The target is the ribonuclease P protein component from Burkholderia mallei.

Target sequence: MQASAAFPKAARLLKTDEFSSVFRLRPWRRTAHFVIYGKPTGRDARLGLVIGKKYAARAVTRNLVKRLAREAFRTRRAEFAGWDILLRLHTRFDKKAMPSAASAPLAALCAGEIRELLDRAAREVARRNGAKPASE

Starting minibinder: SESEEEELSAEETEELQESSARMYESMLRAHRQGRDDFDFVLARPDGDAALGRAAQADELLRFVAHLA

This is the structural model for those sequences.
């Protein structure tokens, strides 16, 4: 499919550097390997996850990350009601520290980072829904 | 209760915004060219419909663009 069908007039006119100045995806928090974003929608929560294959070349690794993200979100969906949430892998995993593509250490690392990001996102959602967290 | 102000710095925010714009551009280019450069999930409240891979990729691209 050509970009003109998927991108209206504005997208057809943009150069790469102009596109980056218009396309603004504001991050909430990041960990060593992941970053999280959100936007209010007023609808039931959705989770998006993006994994560039250059950051995780092995399919078993990408499948592990997908499973962990789906499971972590599934058990906490109610905390994100009214919002869309996006997770993104922004850094390659260290091959020396992670010799197995789906090892227990890698699973623990990813699960911990995803949990941390969802914890932070839940606080941000609560803050923006008009309820201030008890931060004092 | 625990309260910490662990916000992204302005420099980190700018770097991540620029990298996300490059990511989205790369996703669009890969989609147009039929390249399989990305793996992704879009988890919905009622589960996924039985959609083909191209339709799932298109839906994710719309999802990401909507967040911007």
């Amino acid at each position: 499919m050509q970009a003109s069908a998927a991108f209206p007039k504005a997208a057809r006119l943009l150069k790469t550097d102009e596109f980056s100045s218009v396309f603004r995806l504001r991050p909430w928090r990041r960990t060593a390997h992941f970053v999280i974003y959100g936007k209010p929608t007023g609808r039931d929560a959705r989770l998006g996850l993006v994994i560039g294959k250059k950051y995780a070349a092995r399919a078993v690794t990408r499948n592990l990350v997908k499973r962990l993200a789906r499971e972590a979100f599934r058990t906490r969906r109610a905390e994100f009601a009214g919002w869309d949430i996006l997770l993104r892998l922004h850094t390659r995993f260290d091959k020396k520290a992670m010799p197995s593509a789906a090892s227990a250490p890698l699973a623990a690392l990813c699960a911990g980072e995803i949990r941390e990001l969802l914890d932070r996102a839940a606080r941000e959602v609560a803050r923006r829904n008009g309820a201030k967290p008890a931060s004092e | 209760s625990e309260s910490e102000e662990e916000e992204l710095s302005a420099e980190e925010t700018e770097e991540l915004q620029e990298s996300s714009a490059r990511m989205y551009e790369s996703m669009l280019r890969a989609h147009r060219q039929g390249r399989d450069d990305f793996d992704f999930v879009l988890a919905r409240p009622d589960g996924d419909a039985a959609l083909g891979r191209a339709a799932q990729a298109d839906e994710l691209l719309r999802f990401v663009a909507h967040l911007a």

All structures and outcomes here are a model's predictions, plausible but untested by experiment.

## Round 1: The middle of the strand

What does Val41Leu do in the binder's strand?

Prediction: Modelled affinity is about unchanged, so the starting design remains the parent sequence, the best so far on which each round builds. Either residue makes a backbone hydrogen bond with target Leu49 and rests against Leu49, Lys66 and Arg70. Leucine's extra carbon finds no new partner.

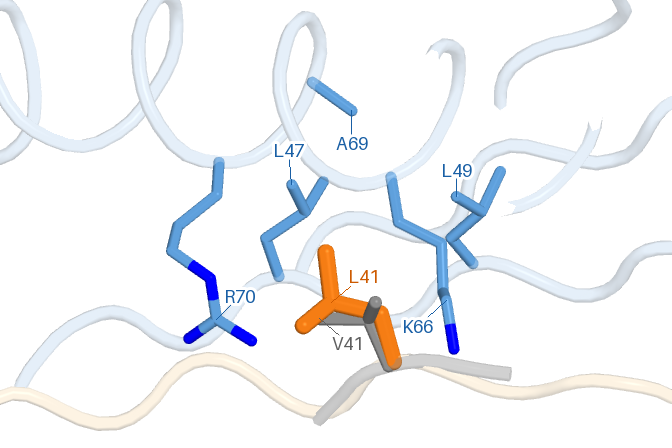
Val41Leu near target Leu49, Lys66 and Arg70, with the old side chain gray, the new one orange and target residues blue. These views use one predicted model apiece and draw its polar contacts as dashes; only those that persist from model to model count as bonds in the text.

## Round 2: The opening loop

How does the binder fare with Ser3Leu + Leu8Trp?

Prediction: Predicted binding is weaker, and the pair is dropped. Binder Leu8 lies along target Pro27, Trp28, Arg29 and Arg30, whereas tryptophan reaches only Trp28. Position 3 has no lasting contact either way, so a poor fit of the bulky ring is the likelier cause.

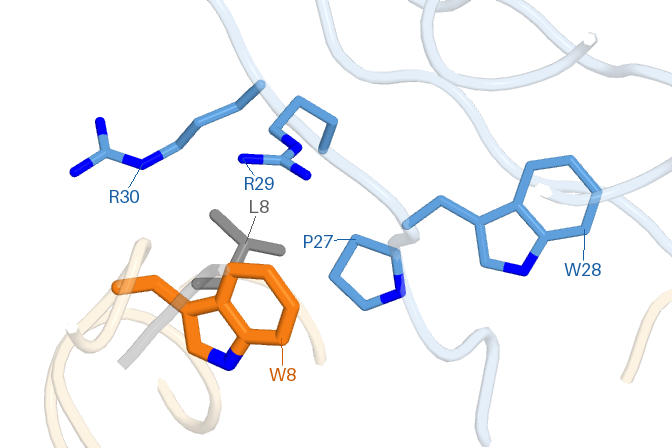
Leu8Trp beside target Pro27, Trp28, Arg29 and Arg30.

## Round 3: Strand and second helix

What comes of Phe38Tyr + Ala43Val + His66Ser?

Prediction: Predicted affinity increases, and all three join the parent sequence. Binder Val43 keeps alanine's backbone hydrogen bond to target Leu47 and now nestles against Leu47, Arg70 and Phe73. Positions 38 and 66 keep their contacts. Valine suits strands and adds nonpolar surface, making it a plausible source of the gain, though it is not tested alone.

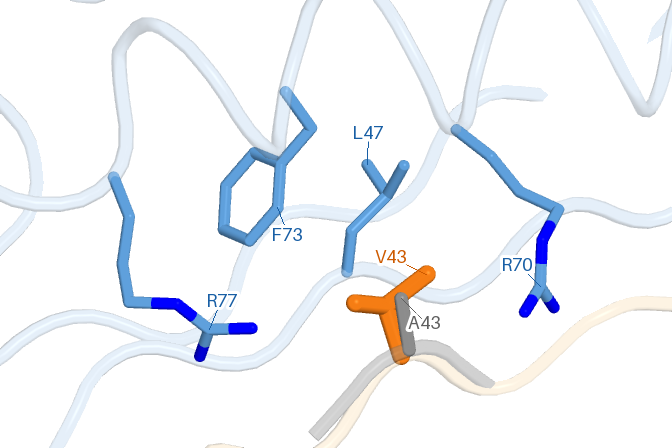
Ala43Val with target Leu47, Arg70, Phe73 and Arg77.

## Round 4: A tyrosine and a glycine

Does Asp37Tyr + Val64Gly help or hurt?

Prediction: The pair is expected to hurt badly and is discarded. Val64, in the binder's second helix, leans on target Leu86, while glycine merely grazes Phe23 and Leu25 and may also loosen the helix. Binder residue 37 keeps its backbone bond to target Lys53, but its neighbor Asp36 loses a hydrogen bond and salt bridge to that lysine. Either substitution could contribute.

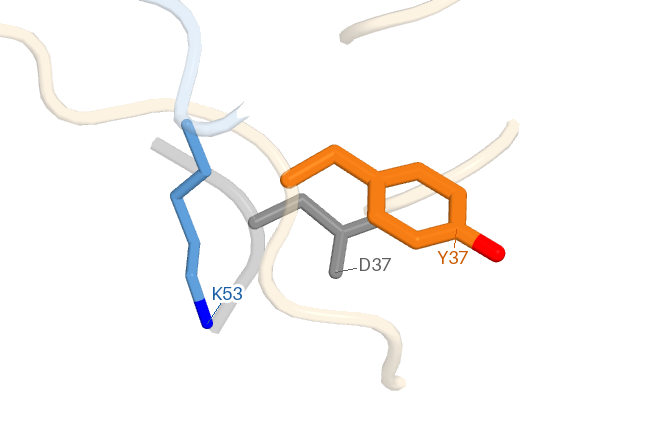
Asp37Tyr next to target Lys53.

## Round 5: Polar side chains on the strand

What is the effect of Asp39Glu + Val41Gln?

Prediction: Computed binding hardly moves, and neither is kept. Binder Glu39 preserves the salt bridges to target Arg62 and Lys66, suggesting that either acid serves. Binder Gln41 trades packing against target Leu49 and Arg70 for hydrogen bonds to Arg70 and the Lys66 backbone, perhaps an even exchange.

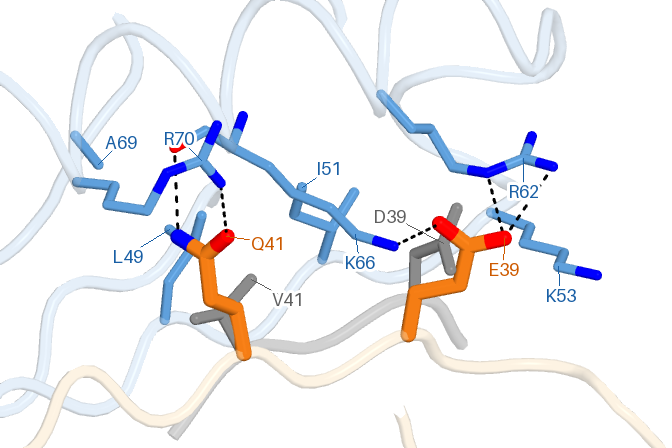
Asp39Glu + Val41Gln among target Leu49, Arg62, Lys66 and Arg70.

## Round 6: Shifting the charge

Where does Glu6Gly + Thr13Arg leave the binder?

Prediction: Predicted binding is slightly stronger, and both carry forward. Glycine gives up the binder loop's Glu6 salt bridges to target Arg29 and Arg120, although binder Glu7 picks up Arg29. In the first helix, Arg13 touches target Pro27 as threonine does. These contacts do not clearly explain the gain.

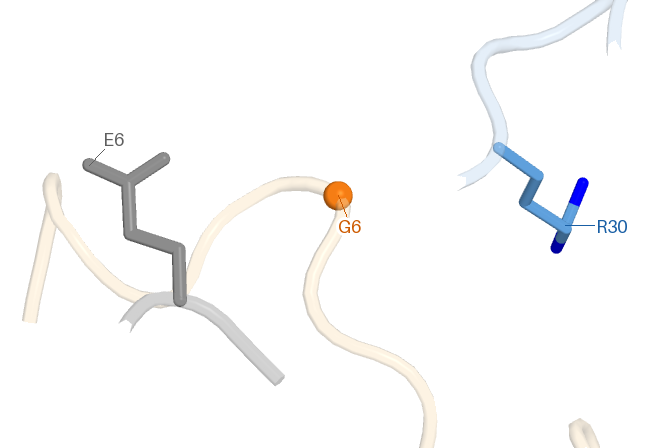
Glu6Gly near target Arg30, with the old binder overlaid on the new pose.

## Round 7: Replacing two acids

What happens with Glu25Met + Asp58Phe, one in each helix?

Prediction: Expected affinity holds level, so the parent sequence stays. Methionine sits against target Phe19 just as glutamate does. Binder Asp58 only brushes target Phe7, and phenylalanine finds no steady partner, so the added hydrophobic surface appears to go unused.

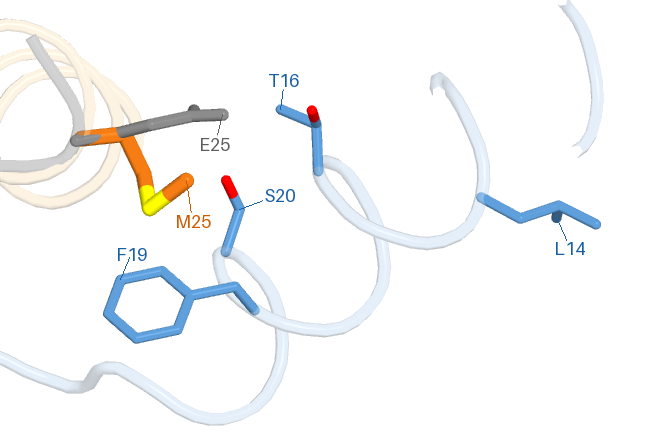
Glu25Met with target Leu14, Thr16, Phe19 and Ser20.

## Round 8: First helix and strand

How does Gln17Glu + Tyr24Phe + Val41Met compare?

Prediction: Predicted affinity decreases, and the set is dropped. Binder Glu17 replaces a hydrogen bond to target Arg24 with salt bridges to Arg24 and Arg26. Binder Phe24 adds target Phe7, and position 41 keeps its partners. Binder Glu7 does lose its bridge to target Arg29, but the substituted residues' contacts leave the decline unexplained.

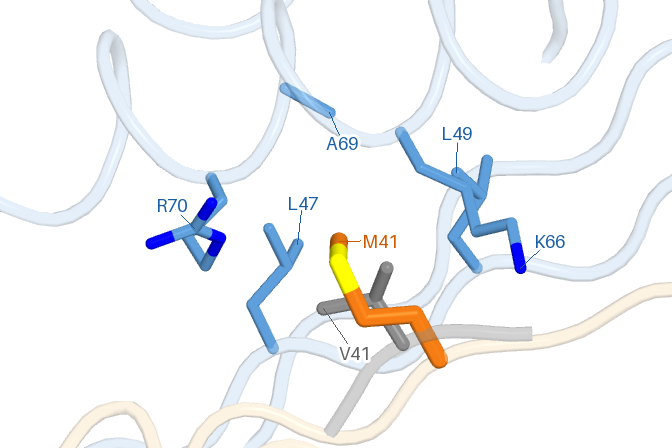
Val41Met beside target Leu49, Lys66 and Arg70.

## Round 9: Position 60

Does Leu60Met, in the second helix, make a difference?

Prediction: It is expected to help slightly and enters the parent sequence. Leucine only skims target Val50, whereas methionine settles against Gly48. A flexible, unbranched side chain probably reaches more easily the strand surface that a glycine leaves open. Binder Phe40 also gains contact with target Val50.

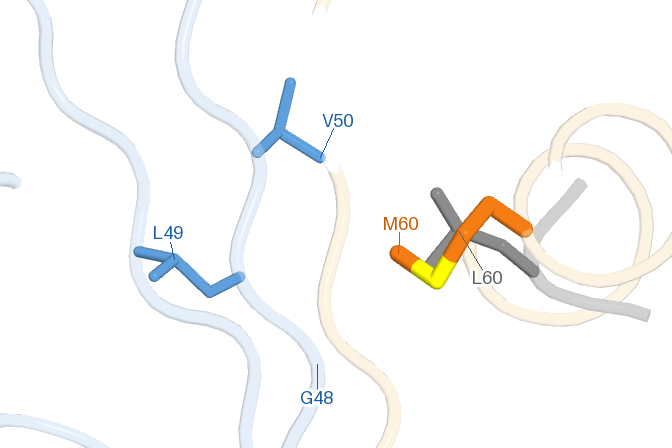
Leu60Met with target Gly48, Leu49 and Val50.

## Round 10: A ring at position 43

What does Val43Tyr bring to the strand?

Prediction: Modelled binding is weaker, so valine stays. Tyrosine keeps valine's partners, adds target Leu49 and Ala69, and hydrogen bonds to the Lys66 backbone. However, binder Met23, Met27 and Tyr38 all lose contact with target Val50. Accommodating the ring seems to disturb the neighboring hydrophobic cluster.

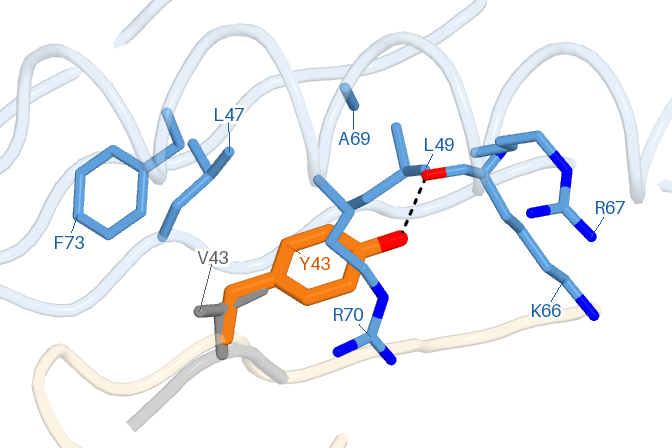
Val43Tyr among target Leu47, Leu49, Lys66, Arg70 and Phe73.

## Round 11: An acid at position 8

How does the opening loop take Leu8Glu?

Prediction: Computed affinity decreases slightly, and leucine is retained. Glutamate forms a salt bridge with target Arg30 but gives up leucine's packing against Pro27, Trp28 and Arg30. The charge pair apparently falls short of replacing that fit.

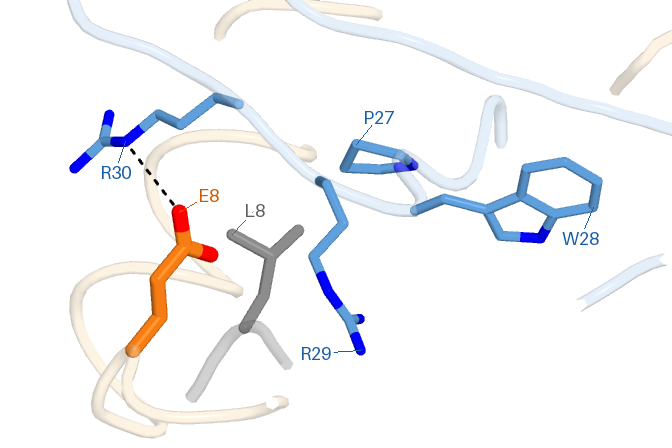
Leu8Glu beside target Pro27, Trp28, Arg29 and Arg30.

## Round 12: A ring on the first helix

What follows from Ala21Tyr?

Prediction: Predicted binding is much the same, and alanine stays. Alanine touches target Phe19 and Ser20, while tyrosine meets Phe19 and Phe23 and hydrogen bonds to Arg12. Losses elsewhere, including binder Tyr24 against target Phe19, may cancel the benefit.

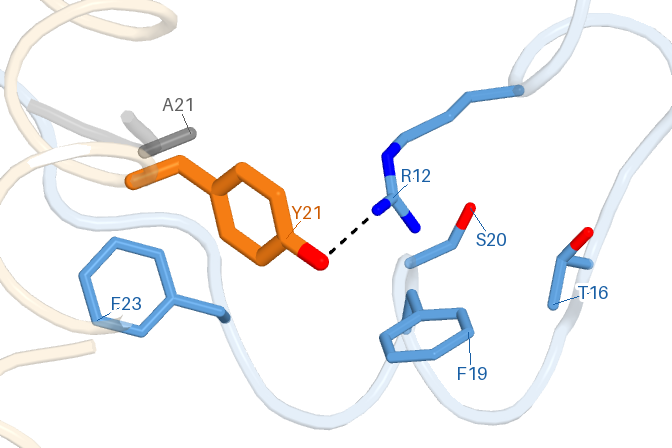
Ala21Tyr with target Arg12, Phe19, Ser20 and Phe23.

## Round 13: The loop after the strand

Which way does Pro45Trp move the design?

Prediction: It is expected to hurt and is not kept. Tryptophan retains proline's contact with target Asp44 and adds hydrogen bonds from its backbone to Ala45 and Arg77. Yet binder Val43 loses its packing against target Leu47. Proline's rigidity may help seat the end of the strand.

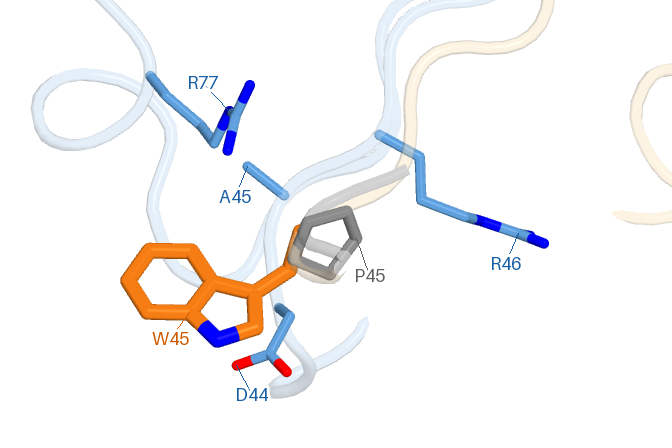
Pro45Trp near target Asp44, Ala45, Arg46 and Arg77.

## Round 14: Loop and second helix

What does Gly6Ser + Phe63Leu change?

Prediction: Modelled affinity is essentially unaffected, and the parent sequence stands. Binder Ser6 hydrogen bonds to target Arg29, which glycine scarcely reaches. Binder Leu63 keeps target Arg46 and Leu86 but loses the ring's contacts with Gly48 and Asp84. The effects may offset each other, or both may be small.

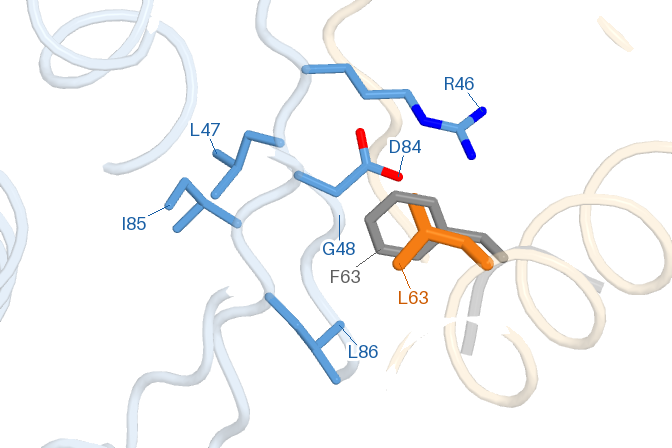
Phe63Leu with target Arg46, Gly48, Asp84 and Leu86.

## Round 15: Position 17 alone

What does Gln17Glu do by itself?

Prediction: Little changes in predicted binding, so glutamine remains. Glutamate lies against target Arg24, Arg26 and Pro27, without glutamine's hydrogen bond to Arg24 or the salt bridges of round 8. That round's decline therefore more likely reflects its other substitutions, or the combination.

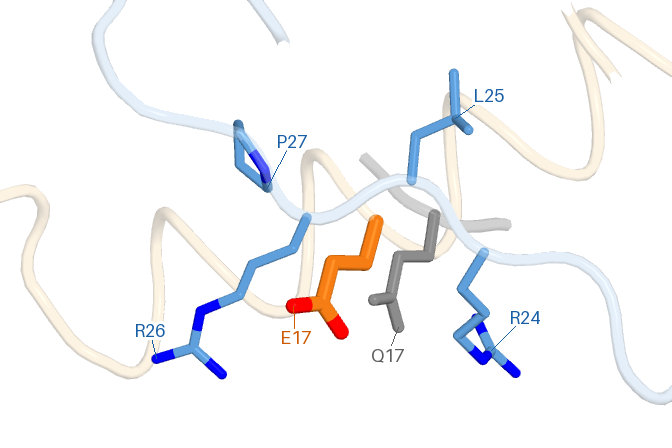
Gln17Glu beside target Arg24, Arg26 and Pro27.

## Round 16: The C-terminus

How does the binder respond to Ala68Met?

Prediction: Expected affinity decreases, and alanine is kept. Both residues touch target Phe23 and hydrogen bond through the backbone to Lys39, but methionine also reaches Leu14, Phe19, Arg24 and Leu25. Meanwhile, binder Arg13, Leu16 and Ala21 lose contacts, suggesting that the added bulk nudges the first helix aside.

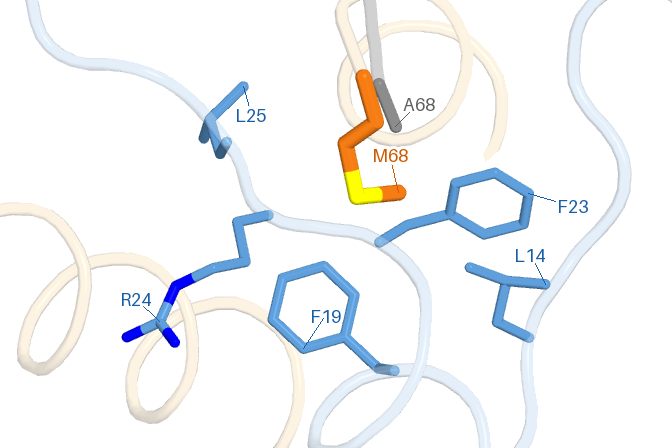
Ala68Met among target Leu14, Phe19, Phe23, Arg24 and Leu25.

## Round 17: Near the N-terminus

What is the result of Glu5Leu?

Prediction: Computed binding is slightly stronger, and leucine joins the parent sequence. Glutamate has only a glancing contact with target Arg120, while leucine rests on Thr31, possibly giving the loop a small nonpolar anchor. Binder Ser20 also gains hydrogen bonds to target Tyr37 and Arg88.

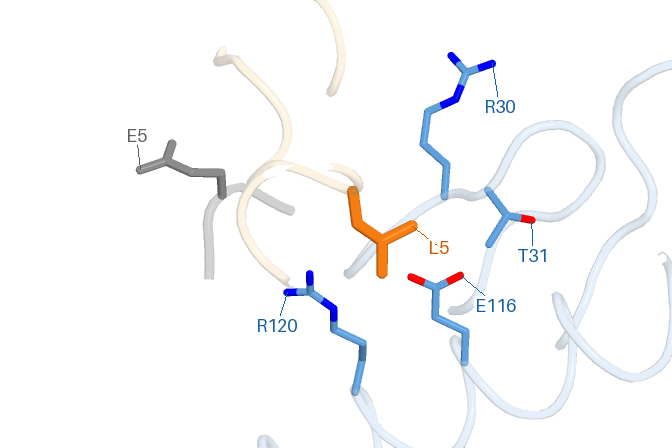
Glu5Leu near target Thr31 and Arg120, with the old binder overlaid on the new pose.

## Round 18: Helix, loop and strand

How does Ser20Tyr + Asp37Trp + Leu42Thr turn out?

Prediction: Predicted binding is far weaker, and none is kept. The model cannot place this binder reliably, so its contacts are unknown. In the parent sequence, Ser20 fits against target Leu25 and Tyr37, Asp37 bonds through its backbone to target Lys53, and Leu42 hardly meets the target. Crowding at position 20 is plausible, but no substitution can be singled out.

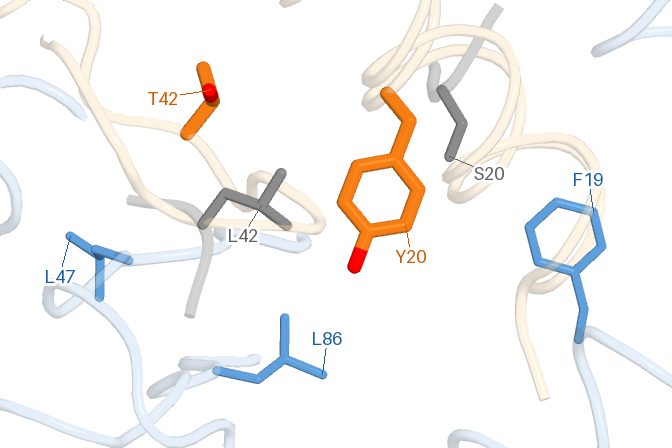
Ser20Tyr + Leu42Thr with target Phe19, Leu47 and Leu86, the old binder overlaid on the new pose.

## What this target wants

The best design comes from round 17 and carries Glu5Leu + Glu6Gly + Thr13Arg + Phe38Tyr + Ala43Val + Leu60Met + His66Ser. Its predicted binding is far stronger than the starting design's, with a confidently modelled interface.

Final sequence: SESELGELSAEEREELQESSARMYESMLRAHRQGRDDYDFVLVRPDGDAALGRAAQADEMLRFVASLA

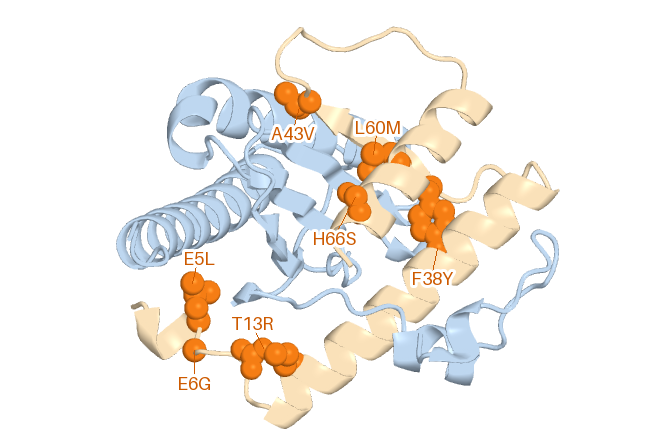
The final complex, with the target pale blue, the binder pale orange and side chains that differ from the start as orange spheres.

The predictions favor a binder strand whose residues 39, 41 and 43 pair backbone to backbone with target Ile51, Leu49 and Leu47. An acid at 39 complements target Lys53, Arg62 and Lys66. Position 41 tolerates some variety, while 43 does better with compact valine than with tyrosine.

Around the strand, the modelled interface relies on nonpolar packing. Binder Met23, Met27, Tyr38 and Phe40 surround target Val50, binder Met60 covers target Gly48, and binder Phe63 and Val64 meet target Leu86. Leucines suit loop positions 5 and 8, and a small polar serine at 20 bonds to target Tyr37 and Arg88.

The predictions disfavor tryptophan at 45, methionine at 68 and, mildly, glutamate at 8. Tryptophan at 8, glycine at 64 and aromatics at 20 or 37 are suspect too, though each is tried only in combination. Bulk that wins local contacts often costs others, so the favored side chains fit their site without unseating their neighbors.